The target is a response regulator receiver domain-containing protein from Sphingomonadaceae: MNRTSPPYPCVAIVDDEECVRTALAGLLRSVDVHSDLFESGLRLLEHDLSHFTLVLSDIQMPGLSGIELLDRIHSIAPDLPVALMTAFPDAEWRQRALEKGAYRFLAKPLDADAVIAMIEGLLGGAGQA

The starting design is a 71-residue minibinder: SNLTPAERRELRRRTRKRLERIYDLYQAHIPVNNERAKRQGGAALAVTRAQIASLQRKAADAARQIRALPN

The predicted pose of the binder on its target:
Amino acid sequence: MNRTSPPYPCVAIVDDEECVRTALAGLLRSVDVHSDLFESGLRLLEHDLSHFTLVLSDIQMPGLSGIELLDRIHSIAPDLPVALMTAFPDAEWRQRALEKGAYRFLAKPLDADAVIAMIEGLLGGAGQA
Amino acid sequence: SNLTPAERRELRRRTRKRLERIYDLYQAHIPVNNERAKRQGGAALAVTRAQIASLQRKAADAARQIRALPN
Repeated sequence: MNRTSPPYPCVAIVDDEECVRTALAGLLRSVDVHSDLFESGLRLLEHDLSHFTLVLSDIQMPGLSGIELLDRIHSIAPDLPVALMTAFPDAEWRQRALEKGAYRFLAKPLDADAVIAMIEGLLGGAGQA
Repeated sequence: SNLTPAERRELRRRTRKRLERIYDLYQAHIPVNNERAKRQGGAALAVTRAQIASLQRKAADAARQIRALPN
């Protein structure tokens, strides 16, 4: 049984662009949400996924795509929400992502307030504490 | 509402900080998309240019909201 204060929400941010990862982490920190940053899905998969409340990943990345990452994560941790982001939203990619159980499919540029609201909703649970 | 003046000032400070991070997020994507556009043509370039314009609008909107906050 975990006796400590709950770990504060930790979001895994996966994006191959450093300046984007850092700016998104800053946005989350402005609402007291911790994040760990990964330059690739393969780097994320080296970690214990039980540490994270949400994975927020770009789709188009060198090596492992965000959709492939979604499959890998759900084979290990099927209840971990994975939100996918893309600058190139495409109905086929959206359908594939949702069929594979993506929690959200987000078109860039992100609606920053909607992203914050999504994360705060996950952390607040079923609307009641 | 029911906030004290001190509480209202803190809410404005947190709101300003959040808007600044939103601005930073959109600004961070612009050079990435500018570099991508240099390698594209046709429909892909049109999509990237639309993304840049949208990022600029979102950053400008965040900046407007920051200016509208009382100090």

The site on the target has a largely nonpolar center, formed by helix residues C19, V20, A23, L24, L27, A112 and I116 and loop residues P109 and L110. It also includes the acidic side chains of E17, D32, D111, D113 and E120. The binder lays its first helix along this surface, making contacts from R14 to R36, while its second helix meets the target loop around P109. Every structure and every effect on binding described here comes from computation, not from experiment. Each trial modifies the best design so far and is compared with it.

## Trial 1: R21E, T48S, L55F

Binder R21 lies against target G26, L27 and S30, while T48 grazes target F88 and L55 rests on target P109. In summary, the prediction is a setback. E21 and F55 keep the same partners, and S48 makes no lasting contact. The contacts explain little, though a carboxylate may be poorly suited to the surface around target L27.

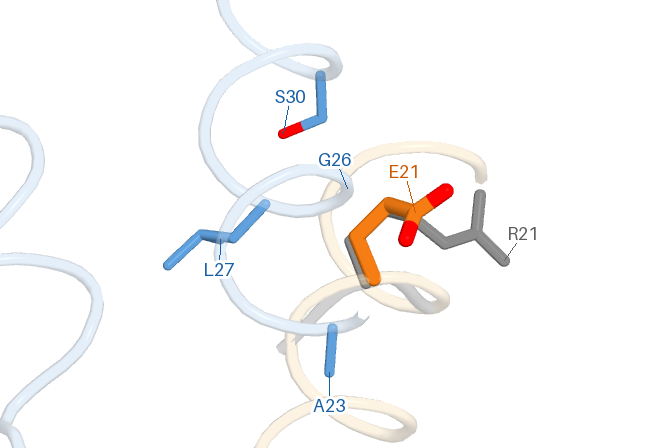
R21E, with the old side chain in gray, the new one in orange, and target A23, G26, L27 and S30 in blue. Here and below, any dashes link polar atoms that lie close in one sampled model; the text follows the consensus of the predictions, so the two can differ.

## Trial 2: H29F, N33L, R39K

Binder H29 touches target V20 and K108, whereas N33 and R39 have no regular partner. These substitutions probably improve binding, according to the prediction, and all three are carried forward. F29 adds contacts with target P109 and L110, L33 brushes P109, and K39 stays free. Elsewhere, binder R18 gains a salt bridge to target E120, and L25 and Y26 settle against target A112, although Y26 loses its hydrogen bond to the L110 backbone. The phenyl ring plausibly fills this nonpolar patch better than histidine, but its effect is not isolated.

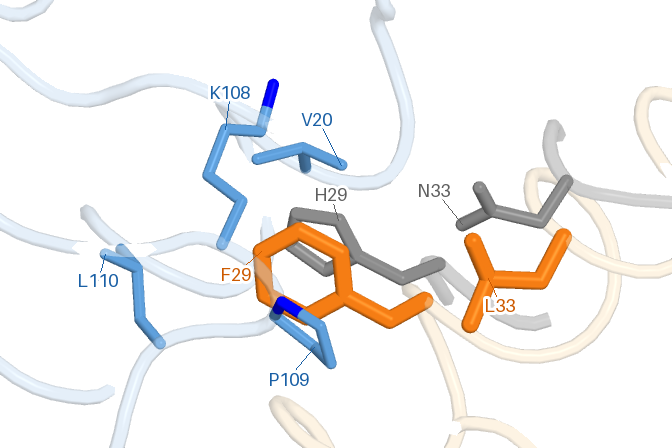
H29F and N33L with target V20, K108, P109 and L110.

## Trial 3: I22W, A28H, L33M

Binder I22 sits against target A112, A28 meets target C19, and L33 just reaches target P109. In our computational screen, this set is predicted to weaken binding greatly. No reliable placement of the binder emerges, so new contacts cannot be assigned. Tryptophan and histidine are much larger than the residues they replace and may hold the helix off the surface.

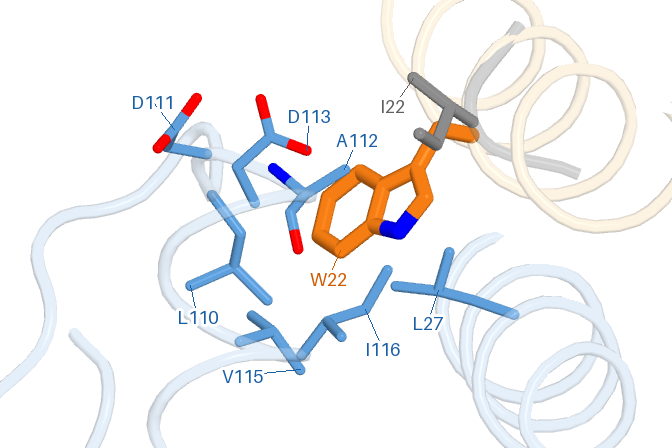
I22W overlaid on the earlier design's pose, near target L27, A112 and I116.

## Trial 4: A28F, F29L, Q51V

Binder A28 contacts target C19, F29 covers target V20 and K108 through L110, and Q51 leans on target P109. The computed result is a large setback, and the binder's position becomes uncertain. A ring at position 28 could crowd target C19, while leucine could leave part of the neighboring patch uncovered.

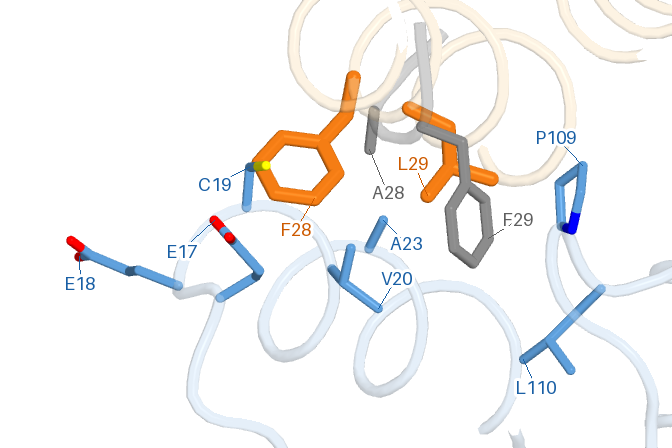
F29L and A28F overlaid on the earlier design's pose, near target C19, V20, P109 and L110.

## Trial 5: R14K, R18M, F29L

Binder R14 forms a salt bridge with target D32. R18 forms another with target E120 and lies along V31 and I116, while F29 occupies the patch beside target V20. The modelling suggests that this combination severely impairs binding, and it yields no dependable structure. Methionine cannot pair with a carboxylate, and the loss of the ring at position 29 may compound the cost.

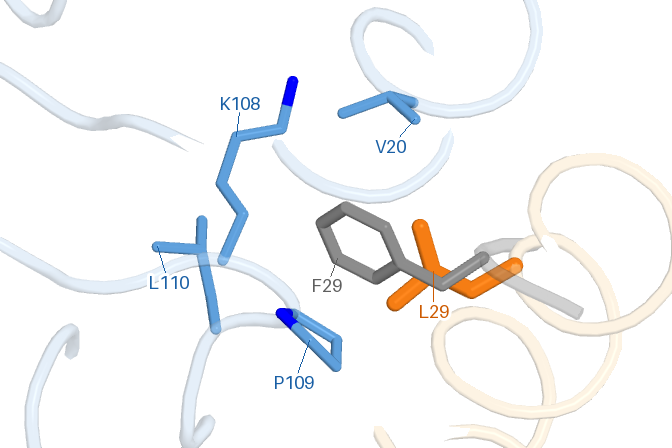
F29L overlaid on the earlier design's pose, with target V20, K108, P109 and L110.

## Trial 6: I22A, L25T, L55I

Binder I22 and L25 share target A112, L25 also covers target A23 and L24, and L55 touches target P109. These substitutions are predicted to weaken binding sharply. The arrangement of the complex is left in doubt, but shrinking two central side chains, and making one polar, would likely bury less nonpolar surface.

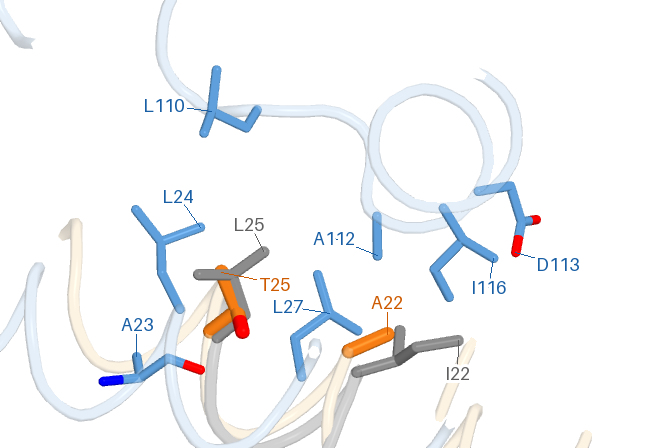
L25T and I22A near target A23, L24, L27 and A112.

## Trial 7: R18T, Y26R, L55H

Binder R18 pairs with target E120, Y26 hydrogen bonds to target D111 and the A112 backbone, and L55 rests on target P109. In short, the prediction is a major setback, with no trustworthy geometry to inspect. Threonine cannot preserve the salt bridge, and the other replacements may fit the target loop poorly, even though arginine complements the charge of D111.

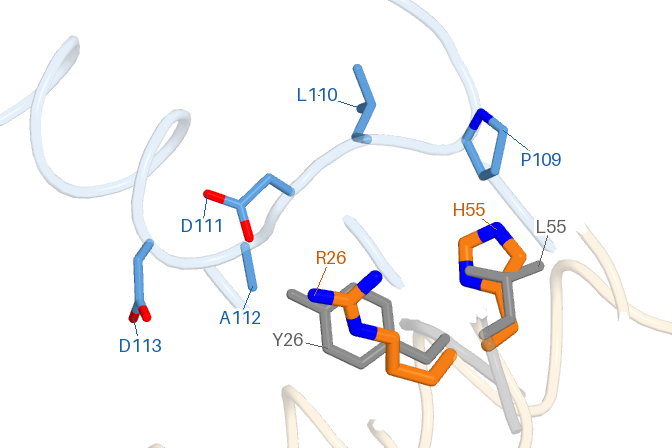
Y26R and L55H overlaid on the earlier design's pose, with target P109 through D113.

## Trial 8: R14E, Y26L, L55Q

Binder R14 pairs with target D32, Y26 engages target D111 and A112, and L55 meets target P109. Binding is probably much impaired, judging by the computation, which does not settle on a bound position. Possible causes include repulsion between the new glutamate and target D32, removal of the tyrosine hydroxyl, and a polar amide against the proline.

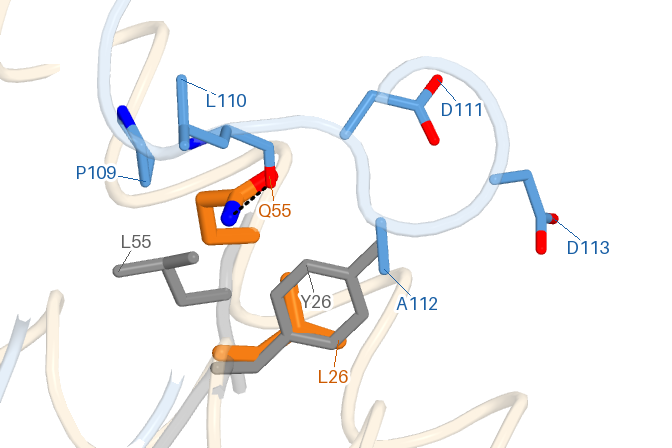
Y26L and L55Q with target P109 through D113.

## Trial 9: R21M, P31K, R49Q

Binder R21 lies across target G26, L27 and S30 without forming a salt bridge, and neither P31 nor R49 makes a persistent contact. In our computational screen, these substitutions are predicted to strengthen binding, and all three are kept. M21 retains the same partners, K31 skims target C19, and Q49 remains off the interface.

The contacts change too little to identify the cause. Methionine may suit this uncharged patch better than arginine or the glutamate tried earlier. Replacing proline, which lacks a backbone amide hydrogen, may also steady the first helix.

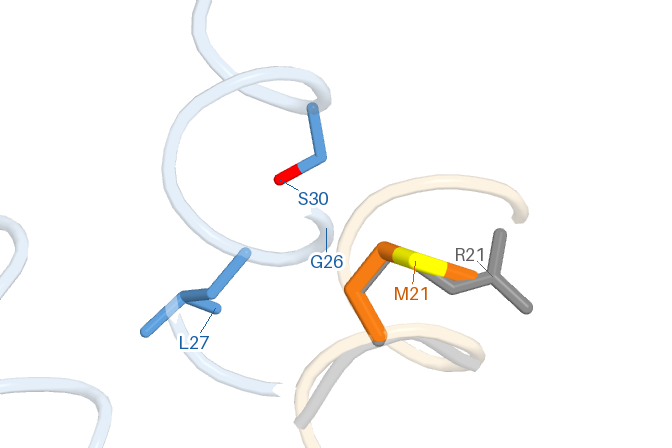
R21M with target G26, L27 and S30.

## Trial 10: R14L, K17E, L33M

Binder R14 bridges to target D32, K17 lies on target S30, and L33 lightly touches target P109. The predicted outcome is a large setback. L14 has no stable partner and the binder's new E17 only grazes S30, although M33 sits more fully on P109. Removing two positive charges and adding a negative one near target D32 likely outweighs that extra packing.

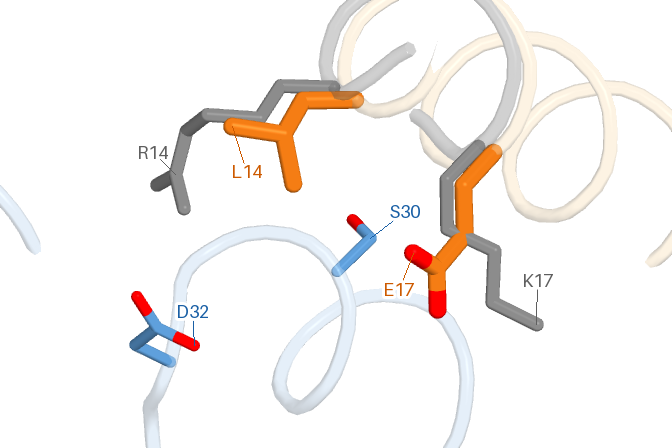
K17E and R14L with target S30 and D32.

## Trial 11: Y26F, F29L, R36K

Binder Y26 hydrogen bonds to target D111 and A112, F29 spans target V20 and the P109 loop, and R36 brushes target A87. This set is expected to impair binding greatly, and the binder cannot be placed with confidence. The missing hydroxyl may contribute. F29L has now accompanied a large predicted loss in three different combinations, which suggests, without proving, that leucine is a poor substitute for the ring.

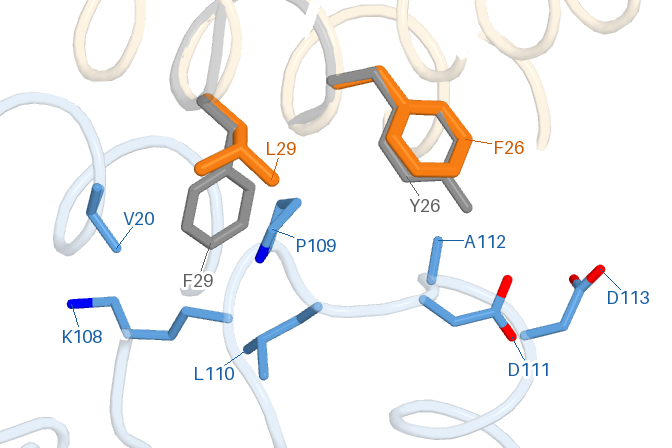
F29L and Y26F overlaid on the earlier design's pose, near target V20, P109, D111 and A112.

## Trial 12: Y26N, Q27L, E35R

Binder Y26 contacts target D111 and A112, while Q27 and E35 have no consistent partners. The computation predicts essentially unchanged binding, and the substitutions are not adopted. N26 gives up the tyrosine's contacts and the binder's L27 makes no lasting ones, but R35 forms a salt bridge with target E17. The new pair may offset the loss, so tyrosine appears dispensable in at least this setting.

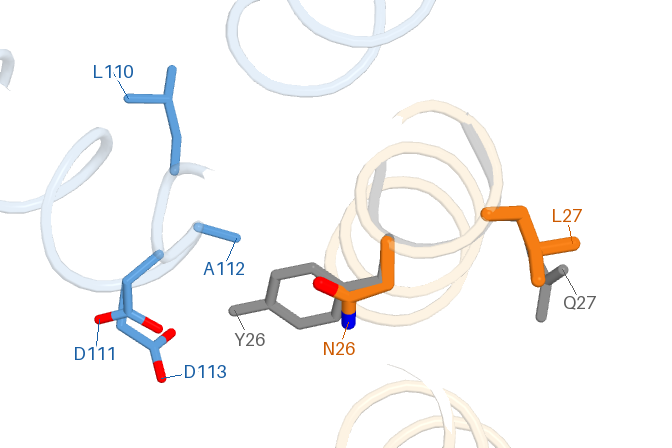
Y26N and Q27L with target L110 through D113.

## Trial 13: L25N, A28G, R36A

Binder L25 covers target A23, L24 and A112, A28 meets target C19, and R36 just reaches target A87. Overall, the prediction is a severe setback, with no well-defined complex. Asparagine would put an amide against nonpolar surface, and glycine would remove a contacting methyl group while making the helix more flexible.

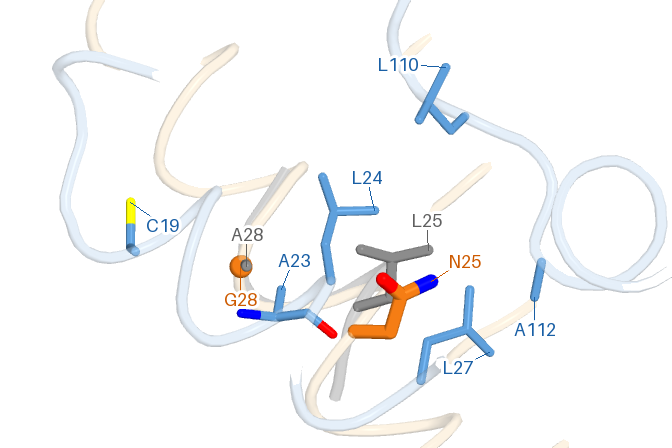
L25N and A28G near target C19, A23, L24 and A112.

## Trial 14: R18E, L33I, Q51I

Binder R18 lies on target I116 and pairs with E120. L33 and Q51 both skim target P109, with Q51 also reaching K108. These substitutions probably impair binding, as modelled. The binder adopts a different pose, in which I33 meets target L27 and S30, I51 meets target G26, R29 and S30, and E18 has no regular partner. Repulsion from target E120 may disfavor the original arrangement.

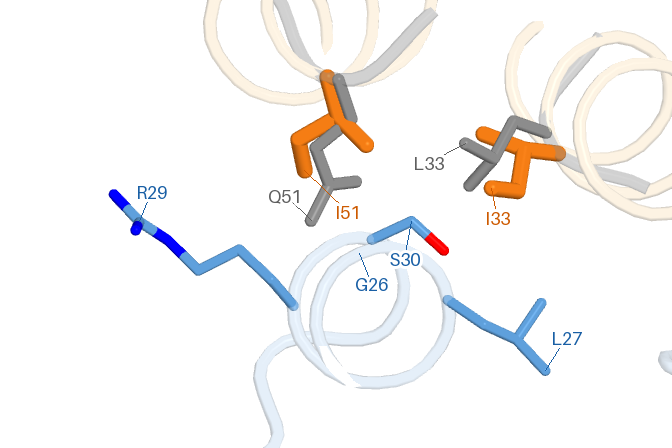
Q51I and L33I with target G26, L27, R29 and S30, the earlier binder overlaid on the variant's pose.

## Trial 15: Y26E, A28I, Q51R

Binder Y26 engages target D111 and A112, A28 faces target C19, and Q51 lightly touches target K108 and P109. In our computational screen, this combination is predicted to weaken binding markedly, and its contacts cannot be read reliably. Glutamate may repel target D111, and branched isoleucine may be too bulky beside C19.

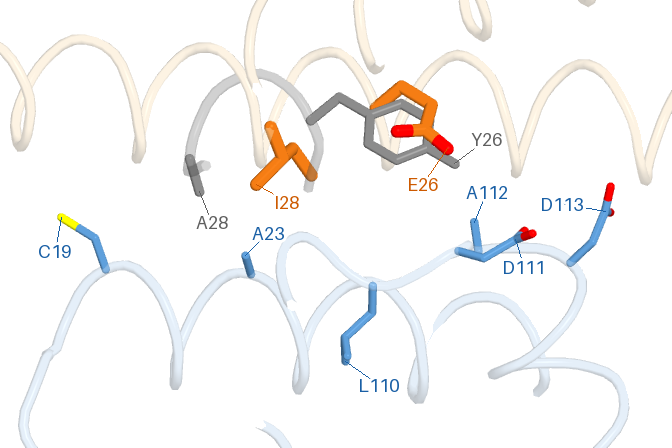
Y26E and A28I near target C19, A23, D111 and A112.

## Trial 16: R14L, F29H, K58E

Binder R14 and K58 form salt bridges with target D32 and D111, respectively, and F29 covers target V20 and K108 through L110. The computed result is a large setback. Both bridges disappear, as does the hydrogen bond from binder Y26 to D111. H29 loses target K108 but keeps the other partners and hydrogen bonds to the L110 backbone. That bond seems insufficient to repay the lost charge pairs.

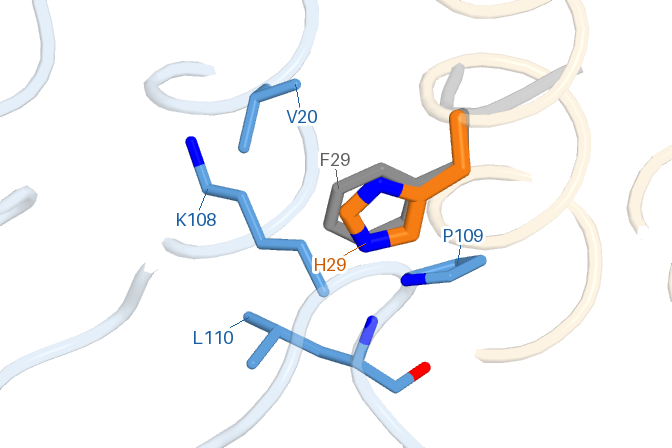
F29H with target V20, K108, P109 and L110.

## Trial 17: I22A, L33F, Q51R

Binder I22 rests against target A112, while L33 and Q51 make glancing contact with the target's P109 loop. The modelling indicates that binding is probably impaired. F33 now lies on P109 and R51 hydrogen bonds to the backbone of target A87. However, A22 scarcely reaches target L27 and A112, and binder Y26 loses its bond to D111. Gains at the edge apparently do not make up for looser packing at the center.

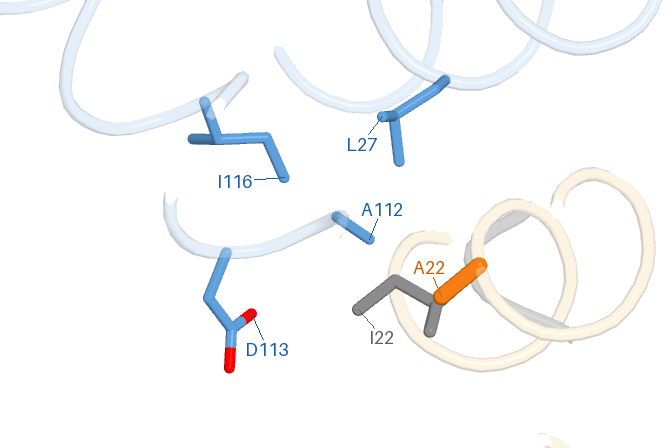
I22A with target L27, A112, D113 and I116.

## Trial 18: I22V, Y26R, R36Y

Binder I22 and Y26 both touch target A112, Y26 also bonds to target D111, and R36 grazes target A87. These substitutions are predicted to weaken binding greatly. V22 still meets A112 and Y36 settles on target F88, but R26 finds no lasting partner. Losing the tyrosine's interactions is a plausible cause, here without a new salt bridge like the one in trial 12.

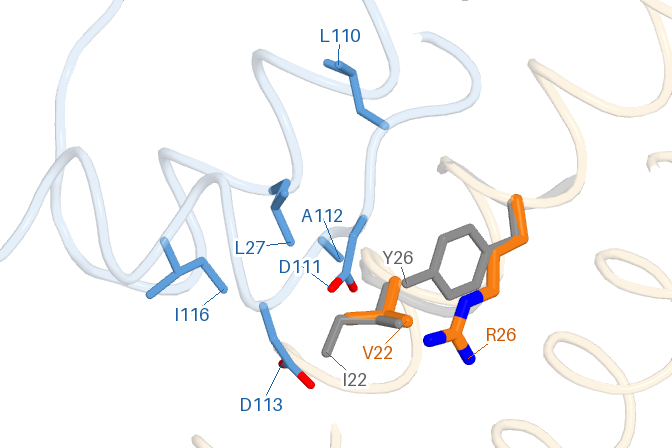
I22V and Y26R near target L27, D111, A112 and I116.

## The resulting design and the target's preferences

The best design overall comes from trial 9 and carries R21M, H29F, P31K, N33L, R39K and R49Q: SNLTPAERRELRRRTRKRLEMIYDLYQAFIKVLNERAKKQGGAALAVTQAQIASLQRKAADAARQIRALPN

It is predicted to bind far better than the starting design, and its interface is modelled with confidence.

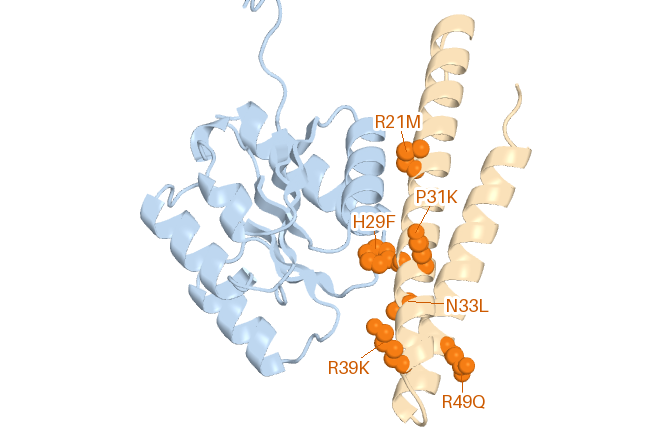
The whole final complex, with the target in pale blue, the binder in pale orange, and side chains that differ from the start as orange spheres.

Because the substitutions come in groups, the preferences of single positions are inferences. The predictions favor a nonpolar stripe along the binder's first helix: methionine at 21 against target L27, isoleucine at 22 and leucine at 25 around target A112, and phenylalanine at 29 between target V20 and the P109 loop. Alanine appears to suit position 28, facing target C19, and leucine at 55 covers P109 from the second helix.

Around this stripe, the predictions favor positive side chains facing the target's acids, with binder R14 paired to D32, R18 to E120 and K58 to D111. Tyrosine at 26 supplies hydrogen bonds to target D111 and the A112 backbone. Its replacement is tolerated only in the variant where binder R35 pairs with target E17.

The changes to avoid, on these predictions, are removing or reversing those positive charges, shrinking the side chains at 22, 25 and 29 or making them polar, and adding bulk at 22 or 28. Extra peripheral contacts from positions 33, 36 and 51 do not rescue any variant that gives up central contacts or salt bridges.